Side-chain swaps in a minibinder against a DUF4325 domain-containing protein

The target is a DUF4325 domain-containing protein from Alphaproteobacteria.

Target sequence: MTDINLFELTGDGAVRNLTGHERGVEARVRYDLEKLDEVQEPVRVIVPESVYTLTPSFFQGMFAESVRKLGETFLTHYRFDASALIMRQVQRGISSANMQRGSLLQH

Starting binder sequence: EEIMEMINSKSKAFKKIFEKLDKKGKKRMEEMLNFRDMEDEHDLREVLDLASEELINQYGFDKKEVKKAMKDIVKIFRKWRAQ

Modelled complex:
Amino acid sequence: MTDINLFELTGDGAVRNLTGHERGVEARVRYDLEKLDEVQEPVRVIVPESVYTLTPSFFQGMFAESVRKLGETFLTHYRFDASALIMRQVQRGISSANMQRGSLLQH
Amino acid sequence: EEIMEMINSKSKAFKKIFEKLDKKGKKRMEEMLNFRDMEDEHDLREVLDLASEELINQYGFDKKEVKKAMKDIVKIFRKWRAQ
Repeated sequence: MTDINLFELTGDGAVRNLTGHERGVEARVRYDLEKLDEVQEPVRVIVPESVYTLTPSFFQGMFAESVRKLGETFLTHYRFDASALIMRQVQRGISSANMQRGSLLQH
Repeated sequence: EEIMEMINSKSKAFKKIFEKLDKKGKKRMEEMLNFRDMEDEHDLREVLDLASEELINQYGFDKKEVKKAMKDIVKIFRKWRAQ
């Protein structure tokens, strides 16, 4: 199982808010999520306690493509080790990624 | 911390909210509102939306008072960035 630890994005804990679409895209490139989307084994995403927010823009930059590719299996493939608050922010990001086309076609 | 002291000194609306928070809430607001984490005003506004929801839904603050405080914080951020 591959672990990606978002502590690496925090400058040793100095950054507590993971913000910005471009920074999300940089994180996606850094961890090579394009490749991880295609591996068979689950990927554990560790969000350390020092991180207080994972903003919608950051989530979209990092994970929106993965959400669209994996659909309902996104959270079975990317297993977040995170607080309840962060998980709520992740769920909002998933919902926003699915609505990005302006479509209400959900079954 | 320096940013939180500035916010409290320049926004009476936010100061009233901050003073009513418990230790955990004060620490959380101080860490969420770290301007150095934000590249621009859009980043700040997304964090302020999350903070607003917490203040209204978790702590029961009045929506109008929270909105006033958040508007103050945006103005403070703009001036802080311009320096």

All structures and changes in binding described here are computed predictions, not laboratory observations.

Q: What does the swap D43Y, in helix 4, do to the starting binder?

A: It brings a large predicted loss. D43 rests against target T19 and hydrogen-bonds to it and to the backbone of target G20. With tyrosine, the binder cannot be placed reliably, perhaps because the ring is too bulky. The start remains the parent sequence, the best so far, on which each step builds.

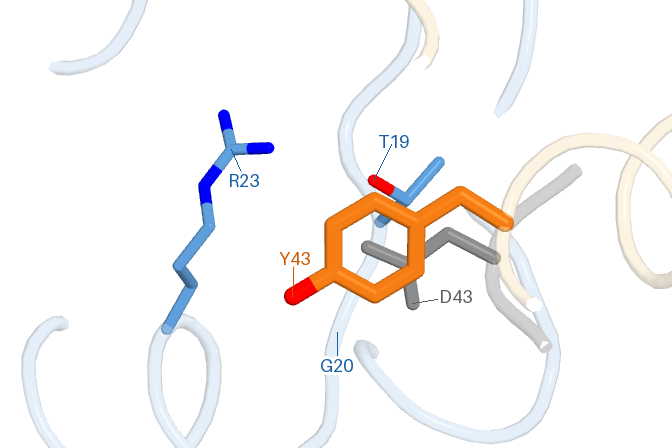
D43Y, with the old side chain in gray, the new one in orange, and target T19, G20 and R23 in blue. The close-ups each come from a single predicted structure, whose polar contacts are dashed; the text follows the consensus of the predictions, so the two can differ.

Q: How does M38E fare, in the binder loop before helix 4?

A: This variant is expected to be a much weaker binder, with an uncertain bound position, and is dropped. M38 only grazes target N17, T19 and R23, so its contacts do not explain the size of the effect.

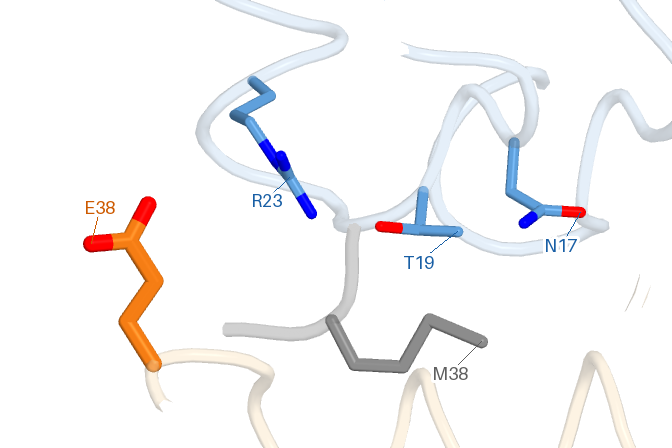
M38E laid onto the parent's pose, near target N17, T19 and R23.

Q: What if E46D shortens an acid on binder helix 4?

A: A large predicted loss rules it out. E46 lies against target T55, P56 and S57, hydrogen-bonding to T55 and to both the side chain and backbone of S57. Of those bonds, aspartate keeps only that to the S57 side chain, and binder E39 also loses its salt bridge to target R23. Glutamate's reach appears to matter.

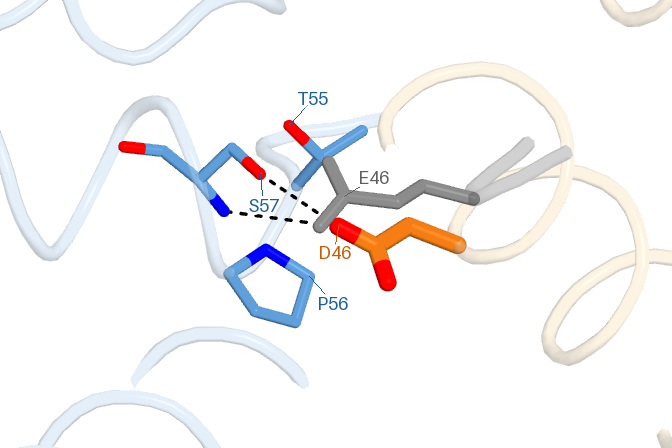
E46D beside target T55, P56 and S57.

Q: What comes of M38Q, a neutral amide in the binder loop?

A: It too is a large predicted loss and is discarded. No dependable pose emerges. Since glutamine and glutamate both fare poorly, charge alone is an unlikely cause; the hydrophobic methionine may help shape the loop.

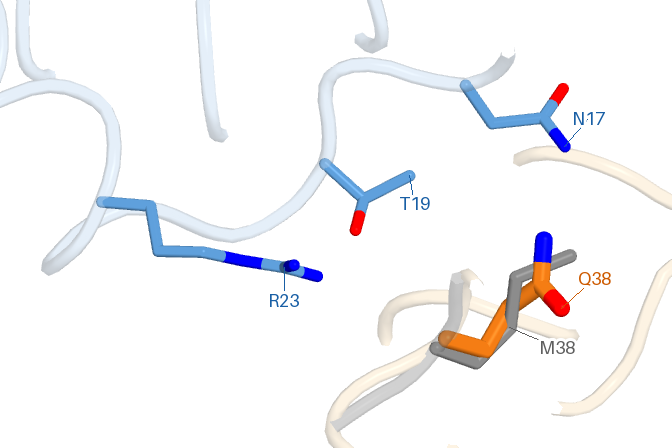
M38Q laid onto the parent's pose, with target N17, T19 and R23.

Q: And D37T, next door in that loop?

A: Expect a much weaker binder, so the parent sequence stands. D37 nestles against target V15 and N17, hydrogen-bonding to N17 and the backbone of R16 and N17, while its own backbone bonds to target T19 and R23. The variant has no trustworthy pose; a branched, neutral threonine probably cannot sustain this network.

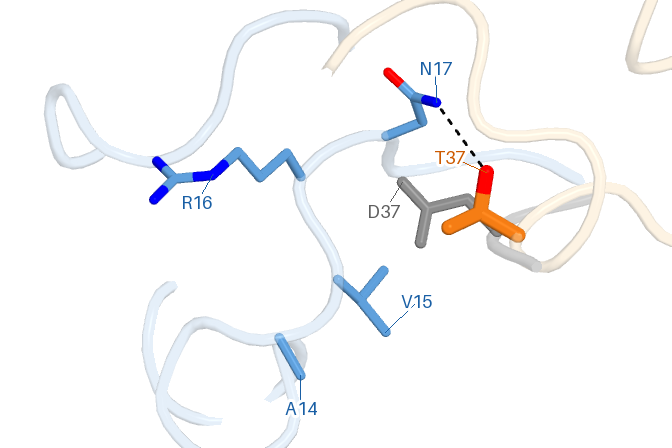
D37T beside target A14, V15, R16 and N17.

Q: What happens with N8L, in binder helix 1?

A: It is a predicted gain, and L8 joins the parent sequence. Neither residue makes lasting contact with the target, so the interface offers no explanation. Leucine favors helices more than asparagine does and may steady the binder's fold.

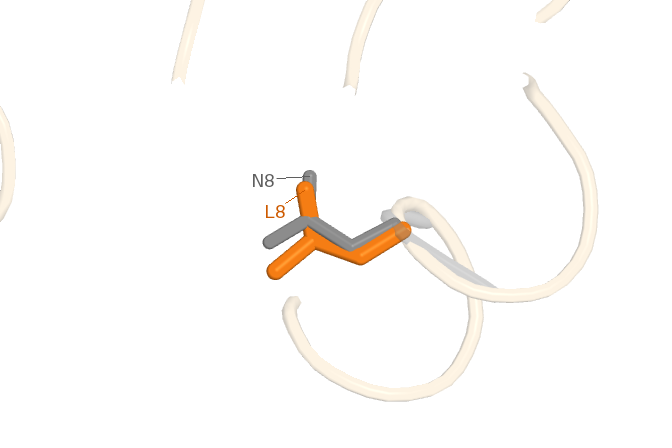
N8L, with no target residue close enough to draw.

Q: How does binder helix 4 take H42S?

A: The predicted loss is large, and histidine stays. H42 hydrogen-bonds to target S57, whereas serine makes no persistent contact. Farther off, binder R28 parts from target Y52, and binder D37 loses its hold on target V15 and the R16 backbone, suggesting that the binder sits differently.

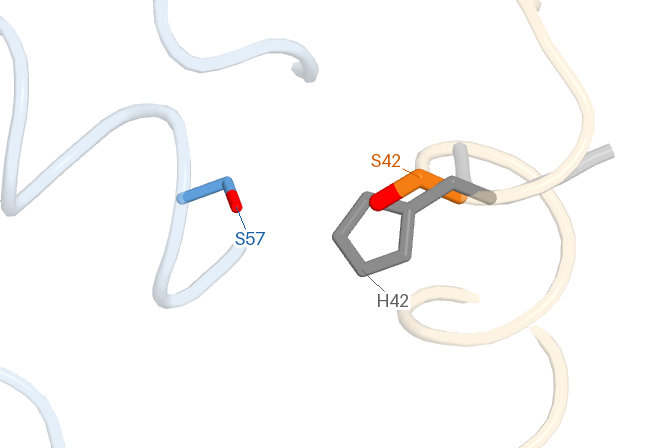
H42S beside target S57.

Q: What follows from E31N, in binder helix 3?

A: This variant is expected to be a much stronger binder and becomes the parent sequence. E31 forms a salt bridge with target R16 and a hydrogen bond with target Y52. Asparagine trades these for a hydrogen bond to R16, still touching both residues and keeping its backbone bond to target N17. Binder R28 gains a bond to the Y52 backbone, though binder M32 and V47 lose some packing. The shorter side chain may let the helix settle more favorably.

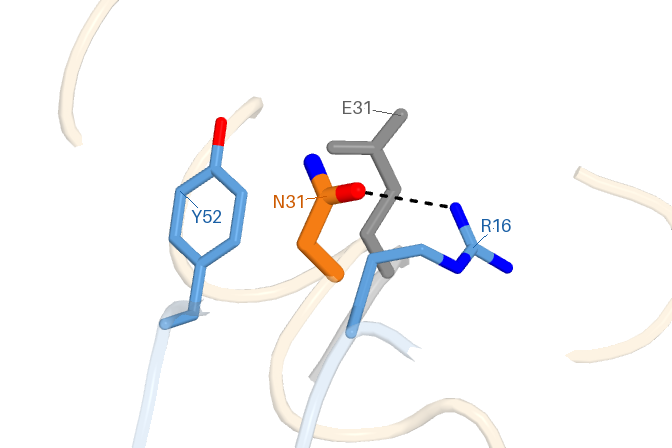
E31N beside target R16 and Y52.

Q: Does removing a charge from binder helix 4 with D49N matter?

A: Predicted binding is about the same, and the swap is left behind. Neither side chain engages the target steadily, which fits that indifference.

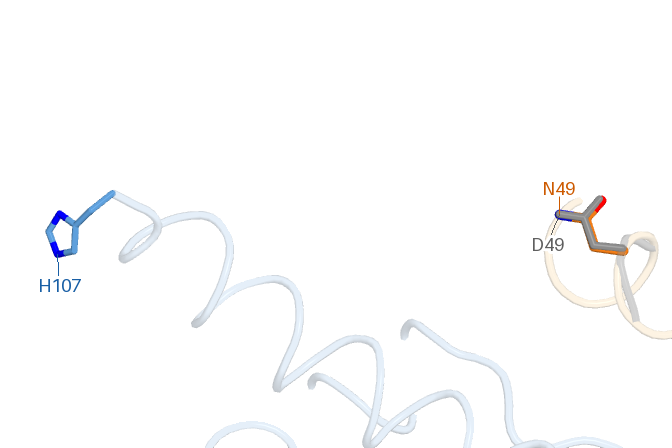
D49N, shown with target H107.

Q: What about the same exchange at another binder position, D43N?

A: The prediction hardly moves, so D43 remains. Asparagine still leans on target T19 but loses the hydrogen bond to it. Set beside D43Y, this suggests that size matters more here than charge or that bond.

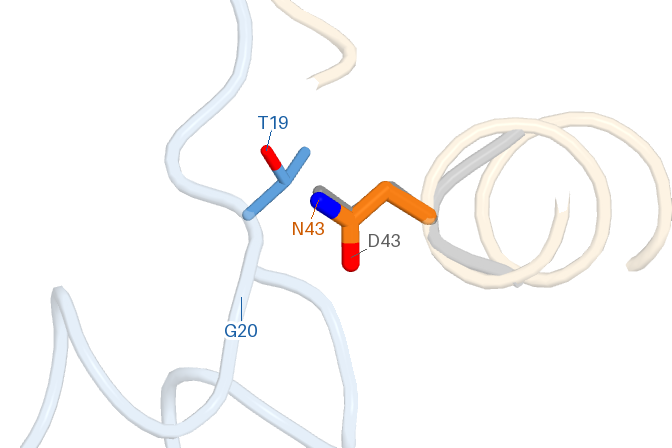
D43N beside target T19 and G20.

Q: What does N57E do, farther along binder helix 4?

A: No real change is predicted, and it is not kept. N57 has no regular partner on the target, while glutamate forms a salt bridge with target R88. The cost of drawing charges out of water may cancel their attraction.

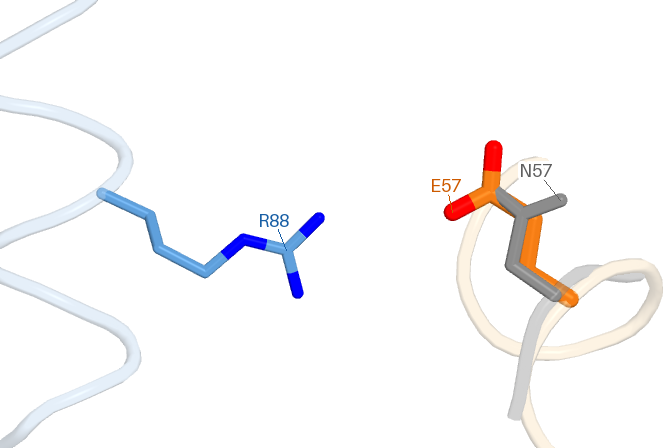
N57E beside target R88.

Q: How does the binder loop respond to N34Y?

A: The variant is expected to bind about as well as the parent sequence, which stays. Both side chains rest against target R16, and the larger ring finds no additional partner.

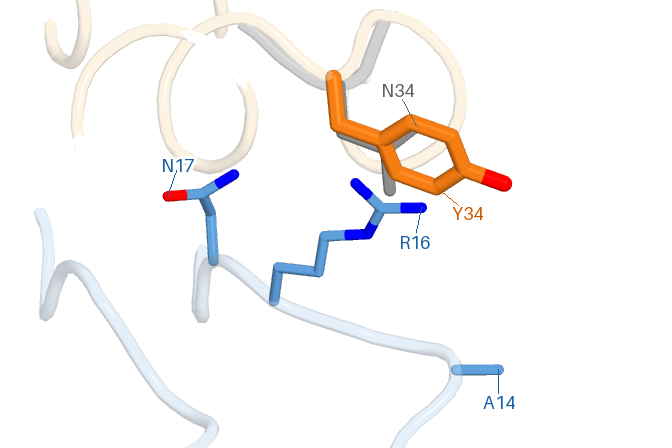
N34Y near target A14, R16 and N17.

Q: And if E39D shortens an acid in that loop?

A: Predicted binding holds level, and E39 is retained. Aspartate preserves the salt bridge to target R23 but no longer packs against it, and binder D43 loses its bond to target T19. It also avoids glutamate's close approach to the like-charged target E22, so the effects may balance.

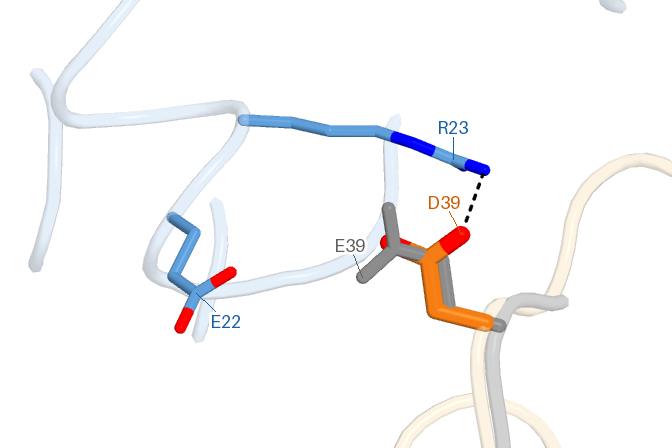
E39D beside target E22 and R23.

Q: What if D37E lengthens a loop acid instead?

A: The result is a large predicted loss, and the swap is rejected. Glutamate keeps the aspartate's hydrogen bonds but presses on target R16 in place of N17. Binder N31 loses its bond to R16, while binder M32 regains contact with target Y52. These modest shifts explain the outcome only partly; the extra length may strain a close fit.

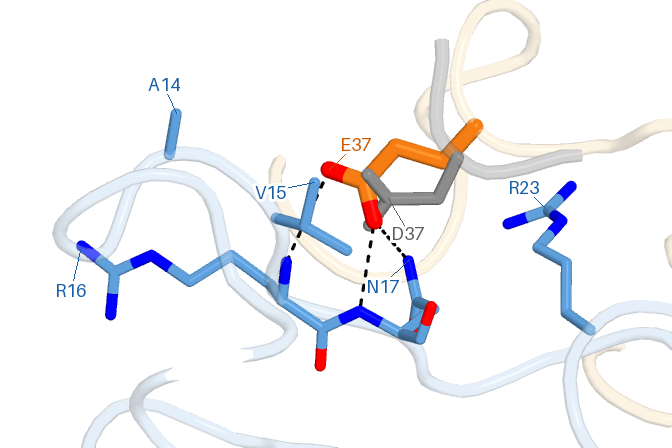
D37E with target A14, V15, R16, N17 and R23.

Q: What does E46K, a charge reversal on binder helix 4, bring?

A: A much weaker binder is expected, so E46 stays. Lysine touches target P56 but makes none of the hydrogen bonds to T55 and S57, and binder H42 loses its S57 bond too. New contacts from binder M38, E39 and D43 apparently cannot compensate. The site seems to need a hydrogen-bond acceptor, which charged lysine is not.

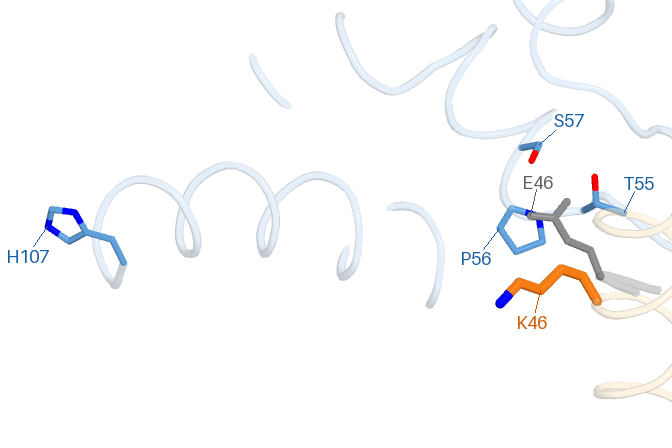
E46K with target T55, P56, S57 and H107.

Q: How does E54V, on the same helix, compare?

A: It is a predicted tie and is not adopted. E54 has no stable contact in this parent sequence, and valine merely brushes target L85. Binder R28 loses its bond to the target Y52 backbone at little apparent cost.

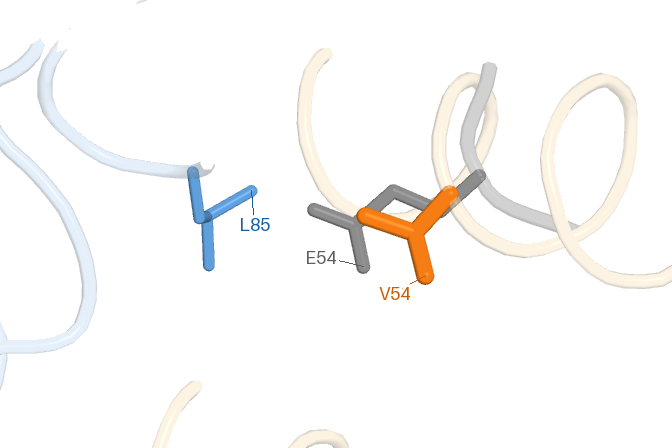
E54V beside target L85.

Q: What happens when D37A trims the binder's side chain to a methyl group?

A: A large predicted loss keeps D37 in place. Alanine cannot offer side-chain hydrogen bonds to target R16 and N17, and the complex has no reliable arrangement. Together with threonine and glutamate, it suggests that both the carboxylate and its short reach are needed.

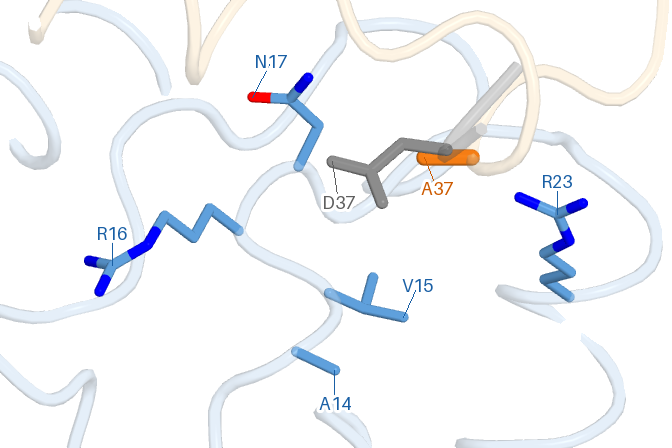
D37A with target A14, V15, R16, N17 and R23.

Q: What is the effect of R28I, in binder helix 3?

A: It is expected to be a stronger binder and is carried forward. Arginine hydrogen-bonds to the backbone of target Y52 and touches target L85; isoleucine packs against both, plausibly suiting their nonpolar surfaces. Binder E53 now lies against target R92, and binder E54 meets L85 and forms a salt bridge with target R88, while binder M32 and L50 leave target T53. The benefit may come partly from this wider shift.

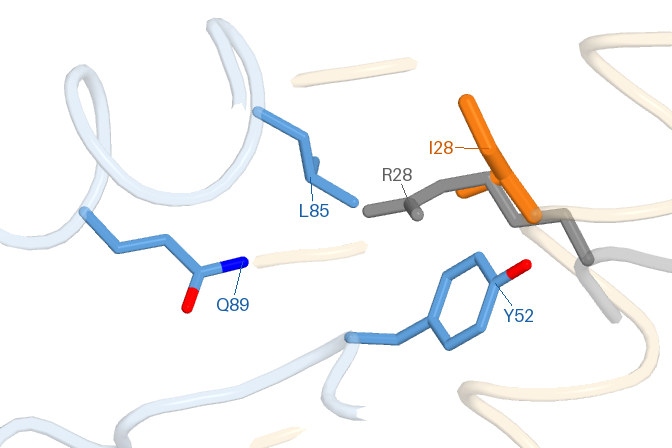
R28I with target Y52, L85 and Q89.

The best design overall is N8L+R28I+E31N, a large predicted gain over the start, with a confidently modelled interface.

Final binder sequence: EEIMEMILSKSKAFKKIFEKLDKKGKKIMENMLNFRDMEDEHDLREVLDLASEELINQYGFDKKEVKKAMKDIVKIFRKWRAQ

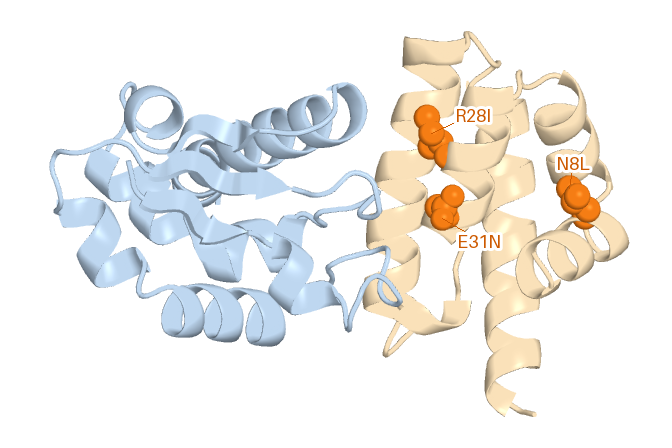
The whole final complex, with the target pale blue, the binder pale orange and the side chains changed by N8L+R28I+E31N as orange spheres.

For this target, the predictions favor precisely sized acids as anchors: binder D37 against the target stretch from V15 to N17, and binder E46 against target T55, P56 and S57. On binder helix 3 they prefer asparagine at 31, beside target R16, and hydrophobic isoleucine at 28, against target Y52 and L85. Binder L50, E53, E54 and Q58 extend the interface along the target helix bearing L85, R88, Q89 and R92, although an added salt bridge there need not help.

The predictions also favor binder L8, M38 and H42, even though none is a main contact in the final complex, and a compact aspartate or asparagine at 43. They tolerate the swaps tried at binder positions 34, 39, 49, 54 and 57, though 54 was varied only before it engaged the target. They argue against changing the length or charge of the anchoring acids, placing a bulky ring at 43, shrinking H42 to serine, or replacing M38 with a polar side chain.